Engineer: The target is a bacterial response regulator: MITRAIEILLVEDNPGDARLTLEAFKEGKVINNVTVVRDGVEAMAYLRRQQPYSEAKHPDIILLDLNLPRKDGREVLAEIKSDEHLRQIPVVVLTTSTAEEDIARAYSSHANCYISKPVDLEQFLRVASSIESFWLNFVKLPHGAVDV

The starting minibinder is: SNYERMLREFIRFLIEILEQIIDQIDNGAMDDEELRNLLVAARESLEGMLETGEISYEDIGYAITIIIIGLYALYKAYRAAQ

The predicted pose of the binder on its target:
């Protein structure tokens, strides 16, 4: 049994999105811990192990929504990247919508397309749940129990 | 064995999902270099398992976590564009 849990800090003000993220991870045999904080002040307190987070585990990955109350998510990102102990933690920015050069490259030549544009709520939940269900079949079964 | 064949097929399936997420990022669905780097690293780890035959359940679990994060990020980008 692998004992290394993947520690994820989700910095998300929207309770619906926080719940969606927690649901996406809850059914799998993938060992992870998702901790949710709801603003930038709380995020930095968690990362610095300040009360009430004195027992907080160091995150392996931070998921950061830039639209945060009190402390701006950009400020949180800057503080993380300027800290010698925090800057190596990958930070995934969740709401980076930028003007892009829409490359008219067709999503062609993929015979087995499992995800289609755009990734809406239904597709996100369905694909995540399917992957975790498939994985459970392998982790749950001893090698000798798998039939032809 | 059948179990090993099915596990390799599952790893290939995960690689295909990773490639599709990376492709959406590269075609402008969102712009996040750190996420892209995590997805690529996960894909390379899975590809390495197929190449060497040395399967790491921990690294498969990590790849699944990265896939779910990537899908969530794409969803958030889509919702932000609404």
């Amino acid at each position: 049994m692998i004992t290394r849990a993947i520690e994820i800090l989700l910095v998300e003000d929207n309770p619906g999105d926080a719940r969606l993220t927690l649901e996406a991870f809850k059914e799998g045999k993938v060992i992870n811990n998702v901790t949710v904080v709801r603003d930038g002040v709380e995020a930095m307190a968690y990362l610095r192990r300040q009360q009430p987070y004195s027992e907080a585990k160091h995150p392996d990955i931070i998921l950061l929504d830039l639209n945060l109350p009190r402390k701006d998510g950009r400020e949180v990102l800057a503080e993380i990247k300027s800290d010698e102990h925090l800057r190596q933690i990958p930070v995934v920015v969740l709401t980076t919508s930028t003007a892009e050069e829409d490359i008219a490259r067709a999503y062609s030549s993929h015979a087995n397309c499992y995800i289609s544009k755009p990734v809406d709520l239904e597709q996100f939940l369905r694909v995540a749940s399917s992957i975790e269900s498939f994985w459970l079949n392998f982790v749950k079964l001893p090698h000798g129990a798998v039939d032809v | 064995s059948n179990y090993e064949r099915m596990l390799r097929e599952f790893i290939r399936f995960l690689i295909e999902i990773l490639e599709q997420i990376i492709d959406q990022i590269d075609n402008g669905a969102m712009d996040d270099e750190e996420l892209r780097n995590l997805l690529v690293a996960a894909r390379e780890s899975l590809e390495g398992m197929l190449e060497t035959g040395e399967i790491s359940y921990e690294d498969i679990g990590y790849a699944i976590t990265i896939i779910i994060i990537g899908l969530y990020a794409l969803y958030k980008a889509y919702r932000a564009a609404q």

Where do they meet?

Analyst: All structures and binding effects here are inferred by computation, not observed. Binder helix 1 lies against target Tyr114, Phe134 and Phe138, and helix 2 meets target Pro90 to Val92. Helix 3 covers a hydrophobic surface and reaches target Glu12, Asp17 and Asp65.

Engineer: Binder Gln20 touches target Tyr107 and Cys113 and hydrogen-bonds to the Tyr114 and Ile115 backbone. Could p.Gln20Met weaken the interaction?

Analyst: Unlikely; predicted binding stays similar. Methionine rests against target Asn112, Tyr114 and Ile115, perhaps offsetting the lost hydrogen bonds. Glutamine stays.

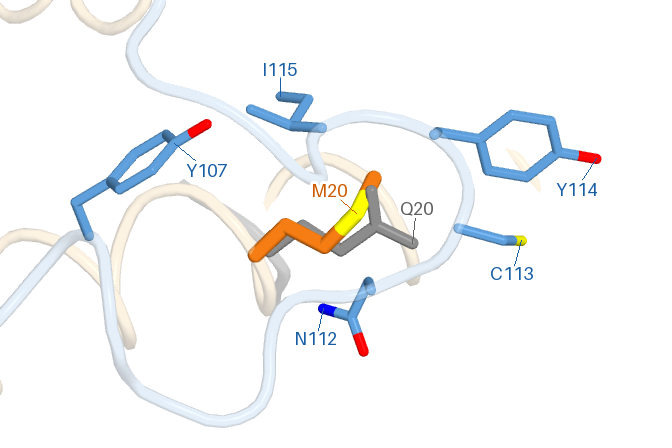
Binder p.Gln20Met, old side chain gray and new orange, with target Tyr107, Tyr114 and Ile115 in blue. These views use one predicted model apiece and draw its polar contacts as dashes; only those that persist from model to model count as bonds in the text.

Engineer: Binder Tyr75 contacts target Leu20, Asp120 and Leu121. Good or bad for binding: p.Tyr75Lys?

Analyst: Bad, by prediction, so it is dropped. No reliable pose emerges, but a charge may suit those leucines poorly.

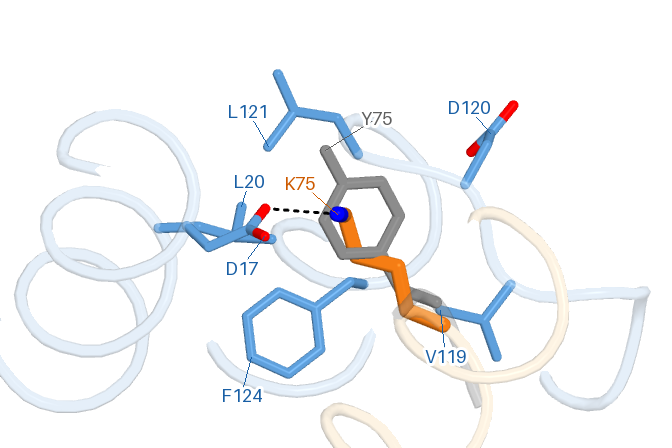
Binder p.Tyr75Lys with target Leu20, Asp120 and Leu121.

Engineer: Binder Leu38 rests on target Pro90. After p.Leu38Trp, how well does this variant bind?

Analyst: Less well than before, the prediction says, so leucine stays. The new contacts are uncertain; tryptophan may be too bulky here.

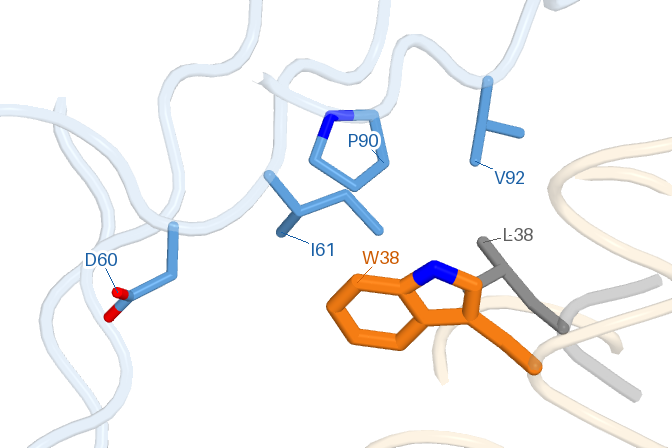
Binder p.Leu38Trp with target Ile61, Pro90 and Val92.

Engineer: Binder Gln24 touches target Lys117. I'm curious whether p.Gln24Ile leaves the target bound more firmly.

Analyst: Yes, far more firmly as modelled, and this becomes the working design. Isoleucine meets target Tyr107 and Ile115, probably burying hydrophobic surface that polar glutamine suits less well.

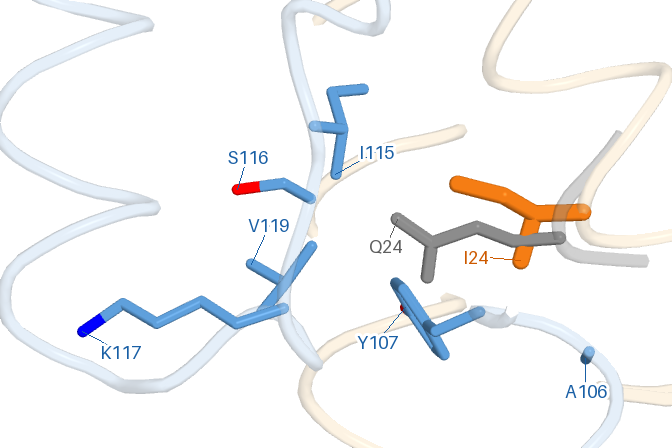
Binder p.Gln24Ile with target Tyr107, Ile115 and Lys117.

Engineer: Binder Ile69 contacts target strand residues Ile61, Leu63 and Val92. True or false: p.Ile69Val would boost affinity.

Analyst: False; predicted affinity stays about level, and isoleucine remains. The shorter valine loses target Ile61 but keeps Leu63 and Val92, which apparently suffices.

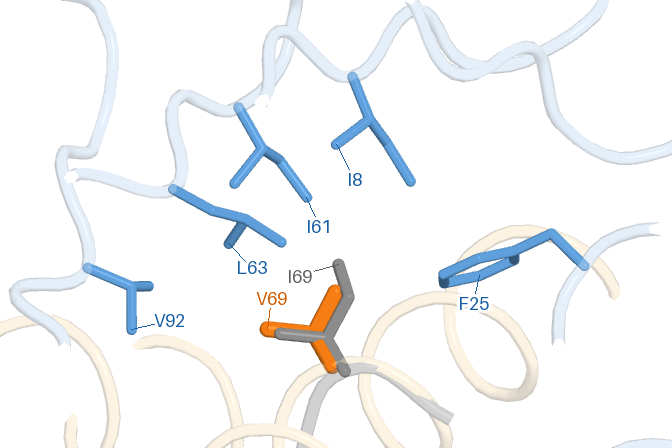
Binder p.Ile69Val with target Ile61, Leu63 and Val92.

Engineer: Binder Met6 touches target Phe138, while binder Gln20 lies along target Cys113 to Ile115. Could p.Met6Glu with p.Gln20Glu weaken the interaction?

Analyst: Unlikely; they are predicted to strengthen it, and both join the working design. Glu6 still touches target Phe138. Glu20 keeps the backbone hydrogen bonds, adds one to target Cys113 and touches Asn112. That closer hold on the loop may help, but neither mutation is tested alone.

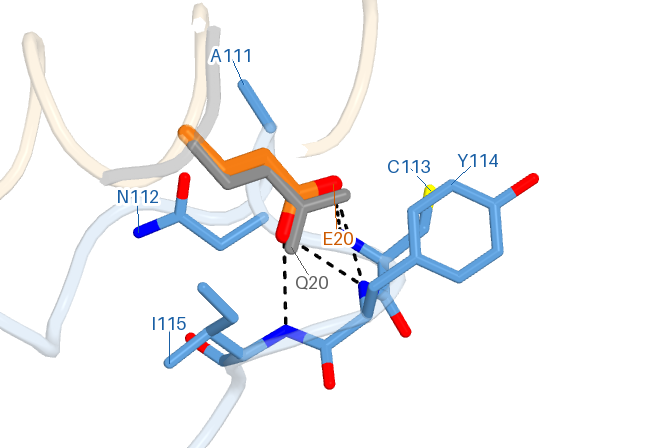
Binder p.Gln20Glu with target Asn112, Cys113, Tyr114 and Ile115.

Engineer: Binder Ile64 sits against target Ile131 and Trp135. Good or bad for binding: p.Ile64Phe?

Analyst: Bad, as computed, so it is rejected. The ring keeps target Ile131 and reaches Ile31 and Glu132 but loses Trp135, suggesting that isoleucine's shape fits better.

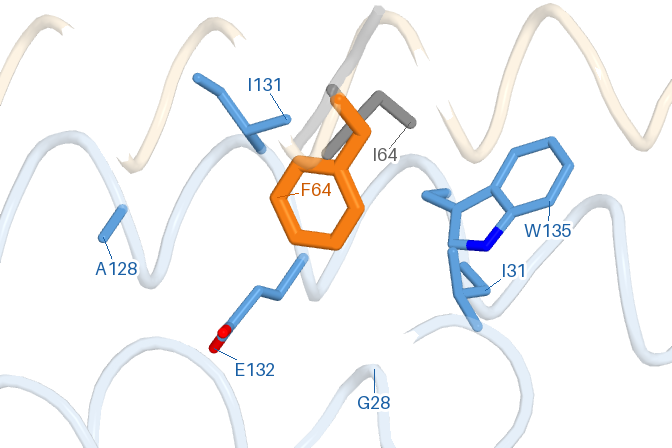
Binder p.Ile64Phe with target Ile31, Ile131, Glu132 and Trp135.

Engineer: Binder Tyr3 touches target Phe138 and His143. After p.Tyr3Arg, how well does the binder bind?

Analyst: Probably better, by prediction, and the working design takes it. Arg3 lies against target Phe138 and hydrogen-bonds to its backbone, while binder Glu6 gains target Phe134. These contacts may anchor the start of helix 1.

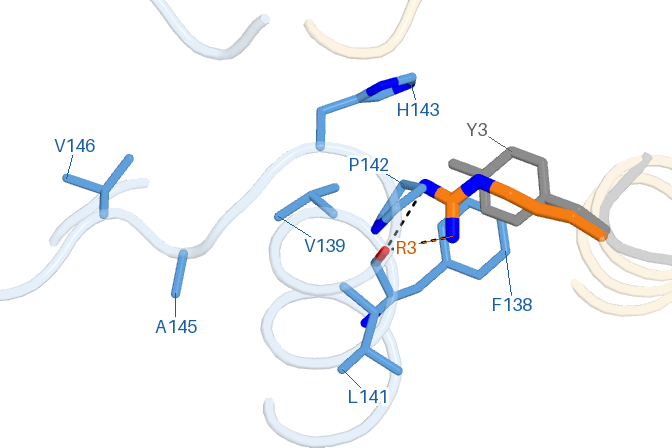
Binder p.Tyr3Arg with target Phe138 and His143.

Engineer: Binder Glu34 forms a salt bridge with target Lys81 and touches Val91; binder Leu71 contacts target Phe124 and Val127. Does p.Glu34Trp with p.Leu71Phe hold the target more firmly than the working design does?

Analyst: No, far less firmly as modelled, so neither is kept. The variant cannot be placed reliably. Removing the bridging charge or crowding either site could be responsible.

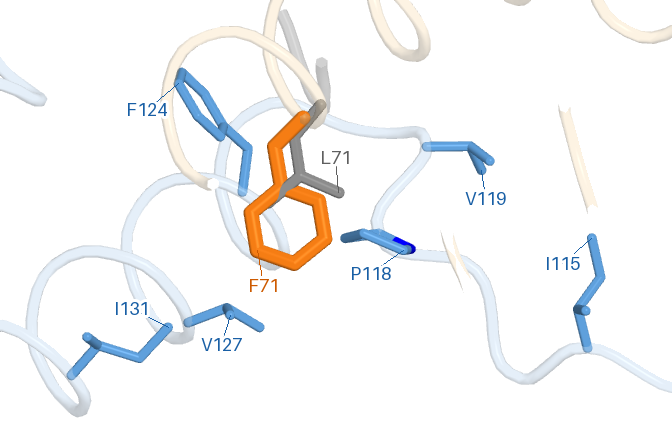
Binder p.Leu71Phe with target Phe124 and Val127.

Engineer: Binder Ile24 contacts target Tyr107 and Ile115; binder Tyr57 contacts target Met1, Trp135 and Val139. True or false: p.Ile24Thr with p.Tyr57Ile would boost affinity.

Analyst: False; predicted affinity falls sharply, and both are dropped. Thr24 retains only target Tyr107, and Ile57 only target Trp135. Reduced hydrophobic coverage is a likely cause, though each mutation's share is unknown.

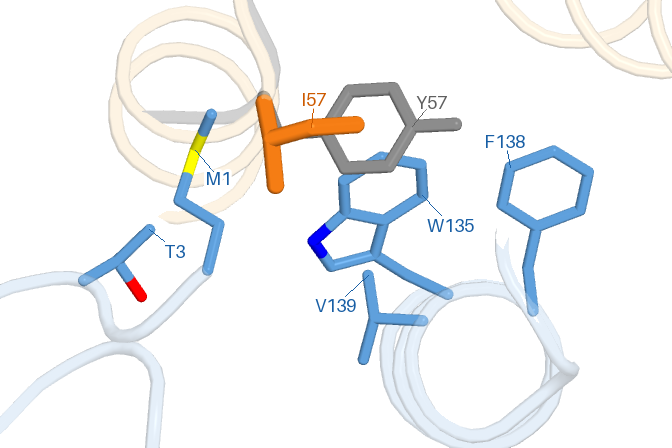
Binder p.Tyr57Ile with target Met1, Trp135 and Val139.

Engineer: Binder Glu58 just grazes target Met1 and Thr3. Could p.Glu58Ser weaken the interaction?

Analyst: Unlikely; it is expected to stay similar. Serine only brushes target Thr3, so this position seems peripheral. Glutamate stays.

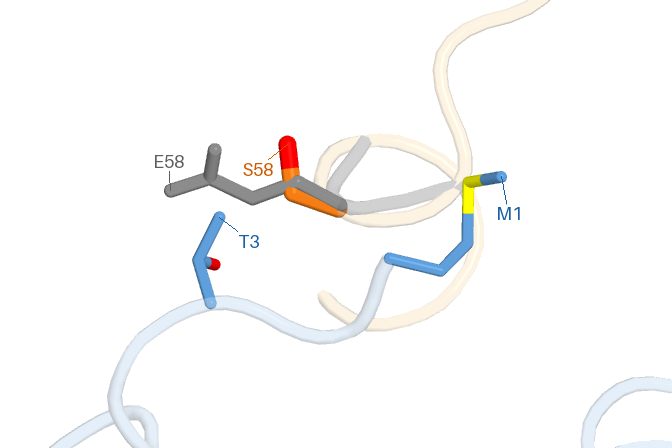
Binder p.Glu58Ser with target Met1 and Thr3.

Engineer: Binder Tyr72 hydrogen-bonds to target Thr21 and the Asp17 backbone, and touches Leu94 and Phe124. Good or bad for binding: p.Tyr72Met?

Analyst: Neither, by prediction, so tyrosine remains. Methionine fits against target Thr21, Leu94 and Phe124, suggesting that nonpolar packing can replace those hydrogen bonds.

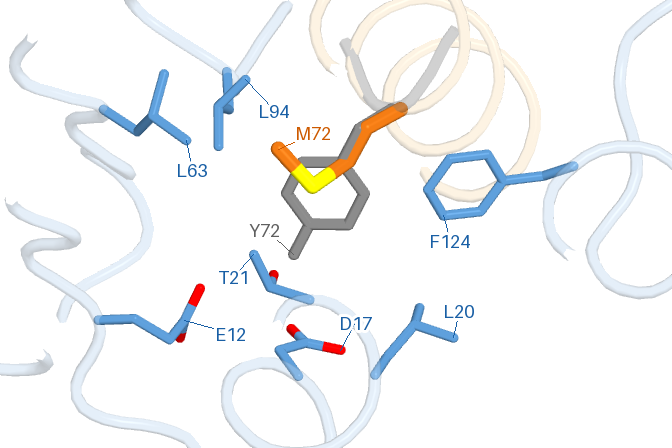
Binder p.Tyr72Met with target Thr21, Leu94 and Phe124.

Engineer: Binder Leu14 scarcely reaches target Ile131. After p.Leu14Phe, how well does this variant bind?

Analyst: Far less well, as computed, and it is discarded. Phenylalanine does engage target Ile131, but binder Glu6, Phe10 and Phe13 lose target Phe134, Trp135 and Ile131, respectively. The ring may displace its neighbours along helix 1.

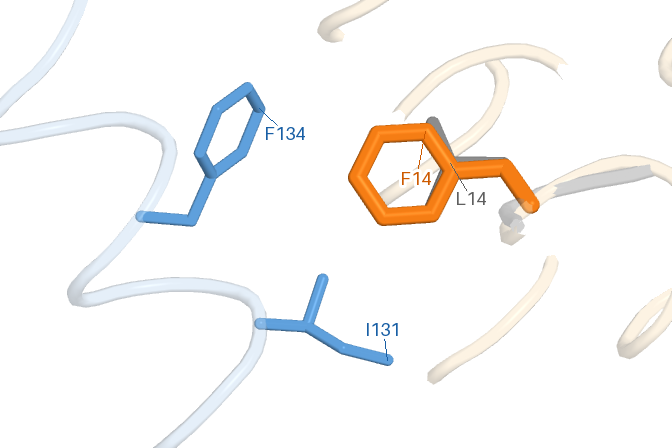
Binder p.Leu14Phe with target Ile131 and Phe134.

Engineer: Binder Arg3 holds target Phe138; binder Ile68 sits among target Phe25, Phe124, Ala128 and Glu132. I'm curious whether p.Arg3Leu with p.Ile68Ser gives a firmer hold.

Analyst: No, the predicted hold is far weaker, so neither is kept. The binder shifts, Leu3 trades target Phe138 and its hydrogen bond for Leu141, and Ser68 keeps only target Phe25. An underfilled hydrophobic pocket and a lost anchor could both contribute.

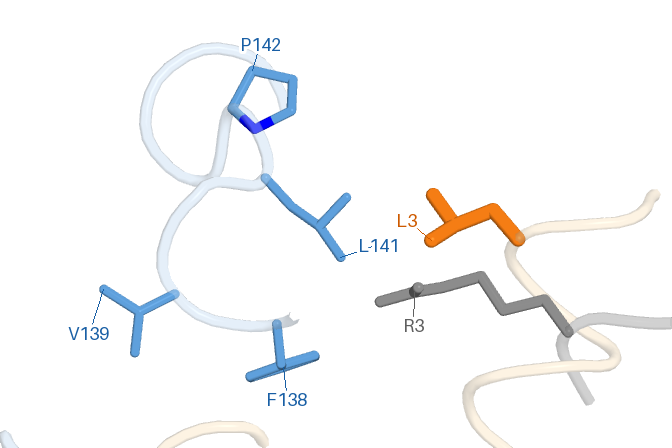
Binder p.Arg3Leu with target Phe138 and Leu141.

Engineer: Binder loop residue Asp32 hydrogen-bonds to the target's Val93 backbone; binder Tyr75 contacts target Leu20 and Val119 to Leu121. True or false: p.Asp32Glu with p.Tyr75Met would boost affinity.

Analyst: False; computed affinity stays about level, and the working design stands. Glu32 keeps the hydrogen bond, and Met75 exchanges target Leu20 for Phe124, perhaps preserving nonpolar packing as lysine could not. Binder Glu34 also loses its salt bridge, so that bridge may be dispensable.

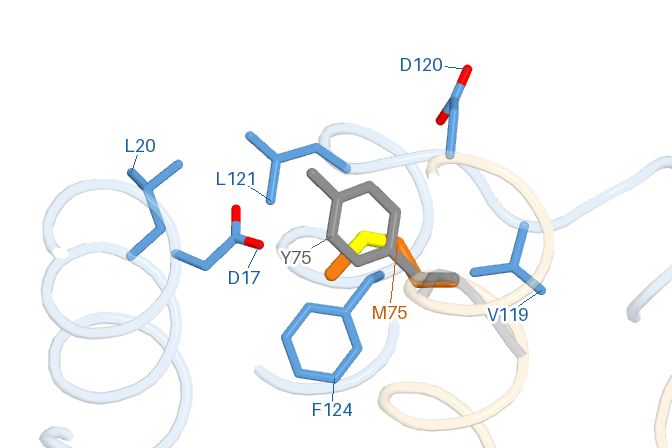
Binder p.Tyr75Met with target Leu20, Leu121 and Phe124.

Engineer: In the working design, binder Glu34 and Arg79 form salt bridges with target Lys81 and Asp17, respectively. Could p.Glu34Leu with p.Arg79His weaken the interaction?

Analyst: Yes, it is predicted to weaken greatly, and both are rejected. Leu34 touches target Pro90 and Val91, while His79 hardly reaches target Asp17. Losing both charge pairs plausibly outweighs the new packing, though the effects cannot be separated.

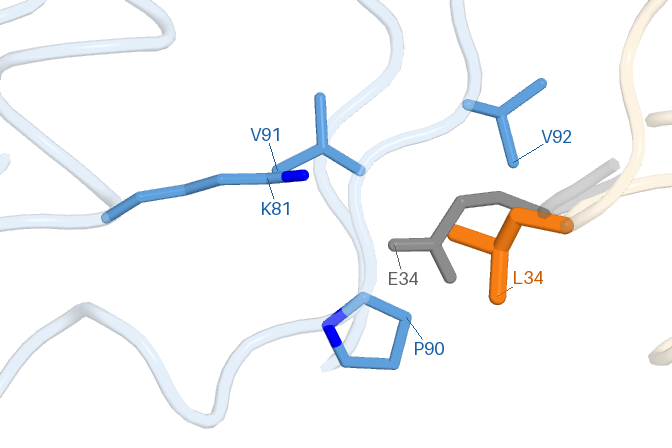
Binder p.Glu34Leu with target Lys81, Pro90 and Val91.

Engineer: Which design comes out best?

Analyst: The one carrying p.Tyr3Arg, p.Met6Glu, p.Gln20Glu and p.Gln24Ile, with a confidently modelled interface and far better predicted binding than the start: SNRERELREFIRFLIEILEEIIDIIDNGAMDDEELRNLLVAARESLEGMLETGEISYEDIGYAITIIIIGLYALYKAYRAAQ

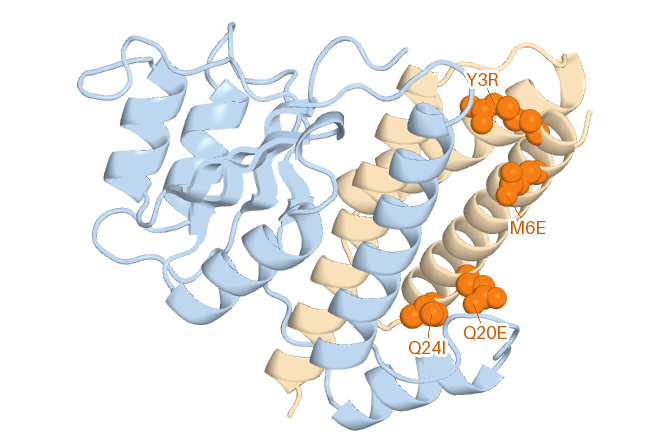
The final complex, target pale blue and binder pale orange, with side chains that differ from the start as orange spheres.

Engineer: What does this target want from a binder?

Analyst: The predictions most clearly favor a hydrophobic side chain at binder position 24, against target Tyr107 and Ile115. They also favor binder Arg3 bonding to the target's Phe138 backbone and, together with Glu6, Glu20 bonding along target Cys113 to Ile115.

On helix 3, they favor keeping Tyr57, Ile64 and Ile68 against the target's hydrophobic helices, while tolerating valine at 69, methionine at 72 or 75, and serine at peripheral 58. They also favor retaining complementary charges at binder 34 and 79, although the evidence for 34, 57, 68, 79 and Met75 comes from paired mutations.

They argue against larger aromatics at binder 14, 38 and 64, lysine at 75 and, less certainly, small polar residues at 24 and 68.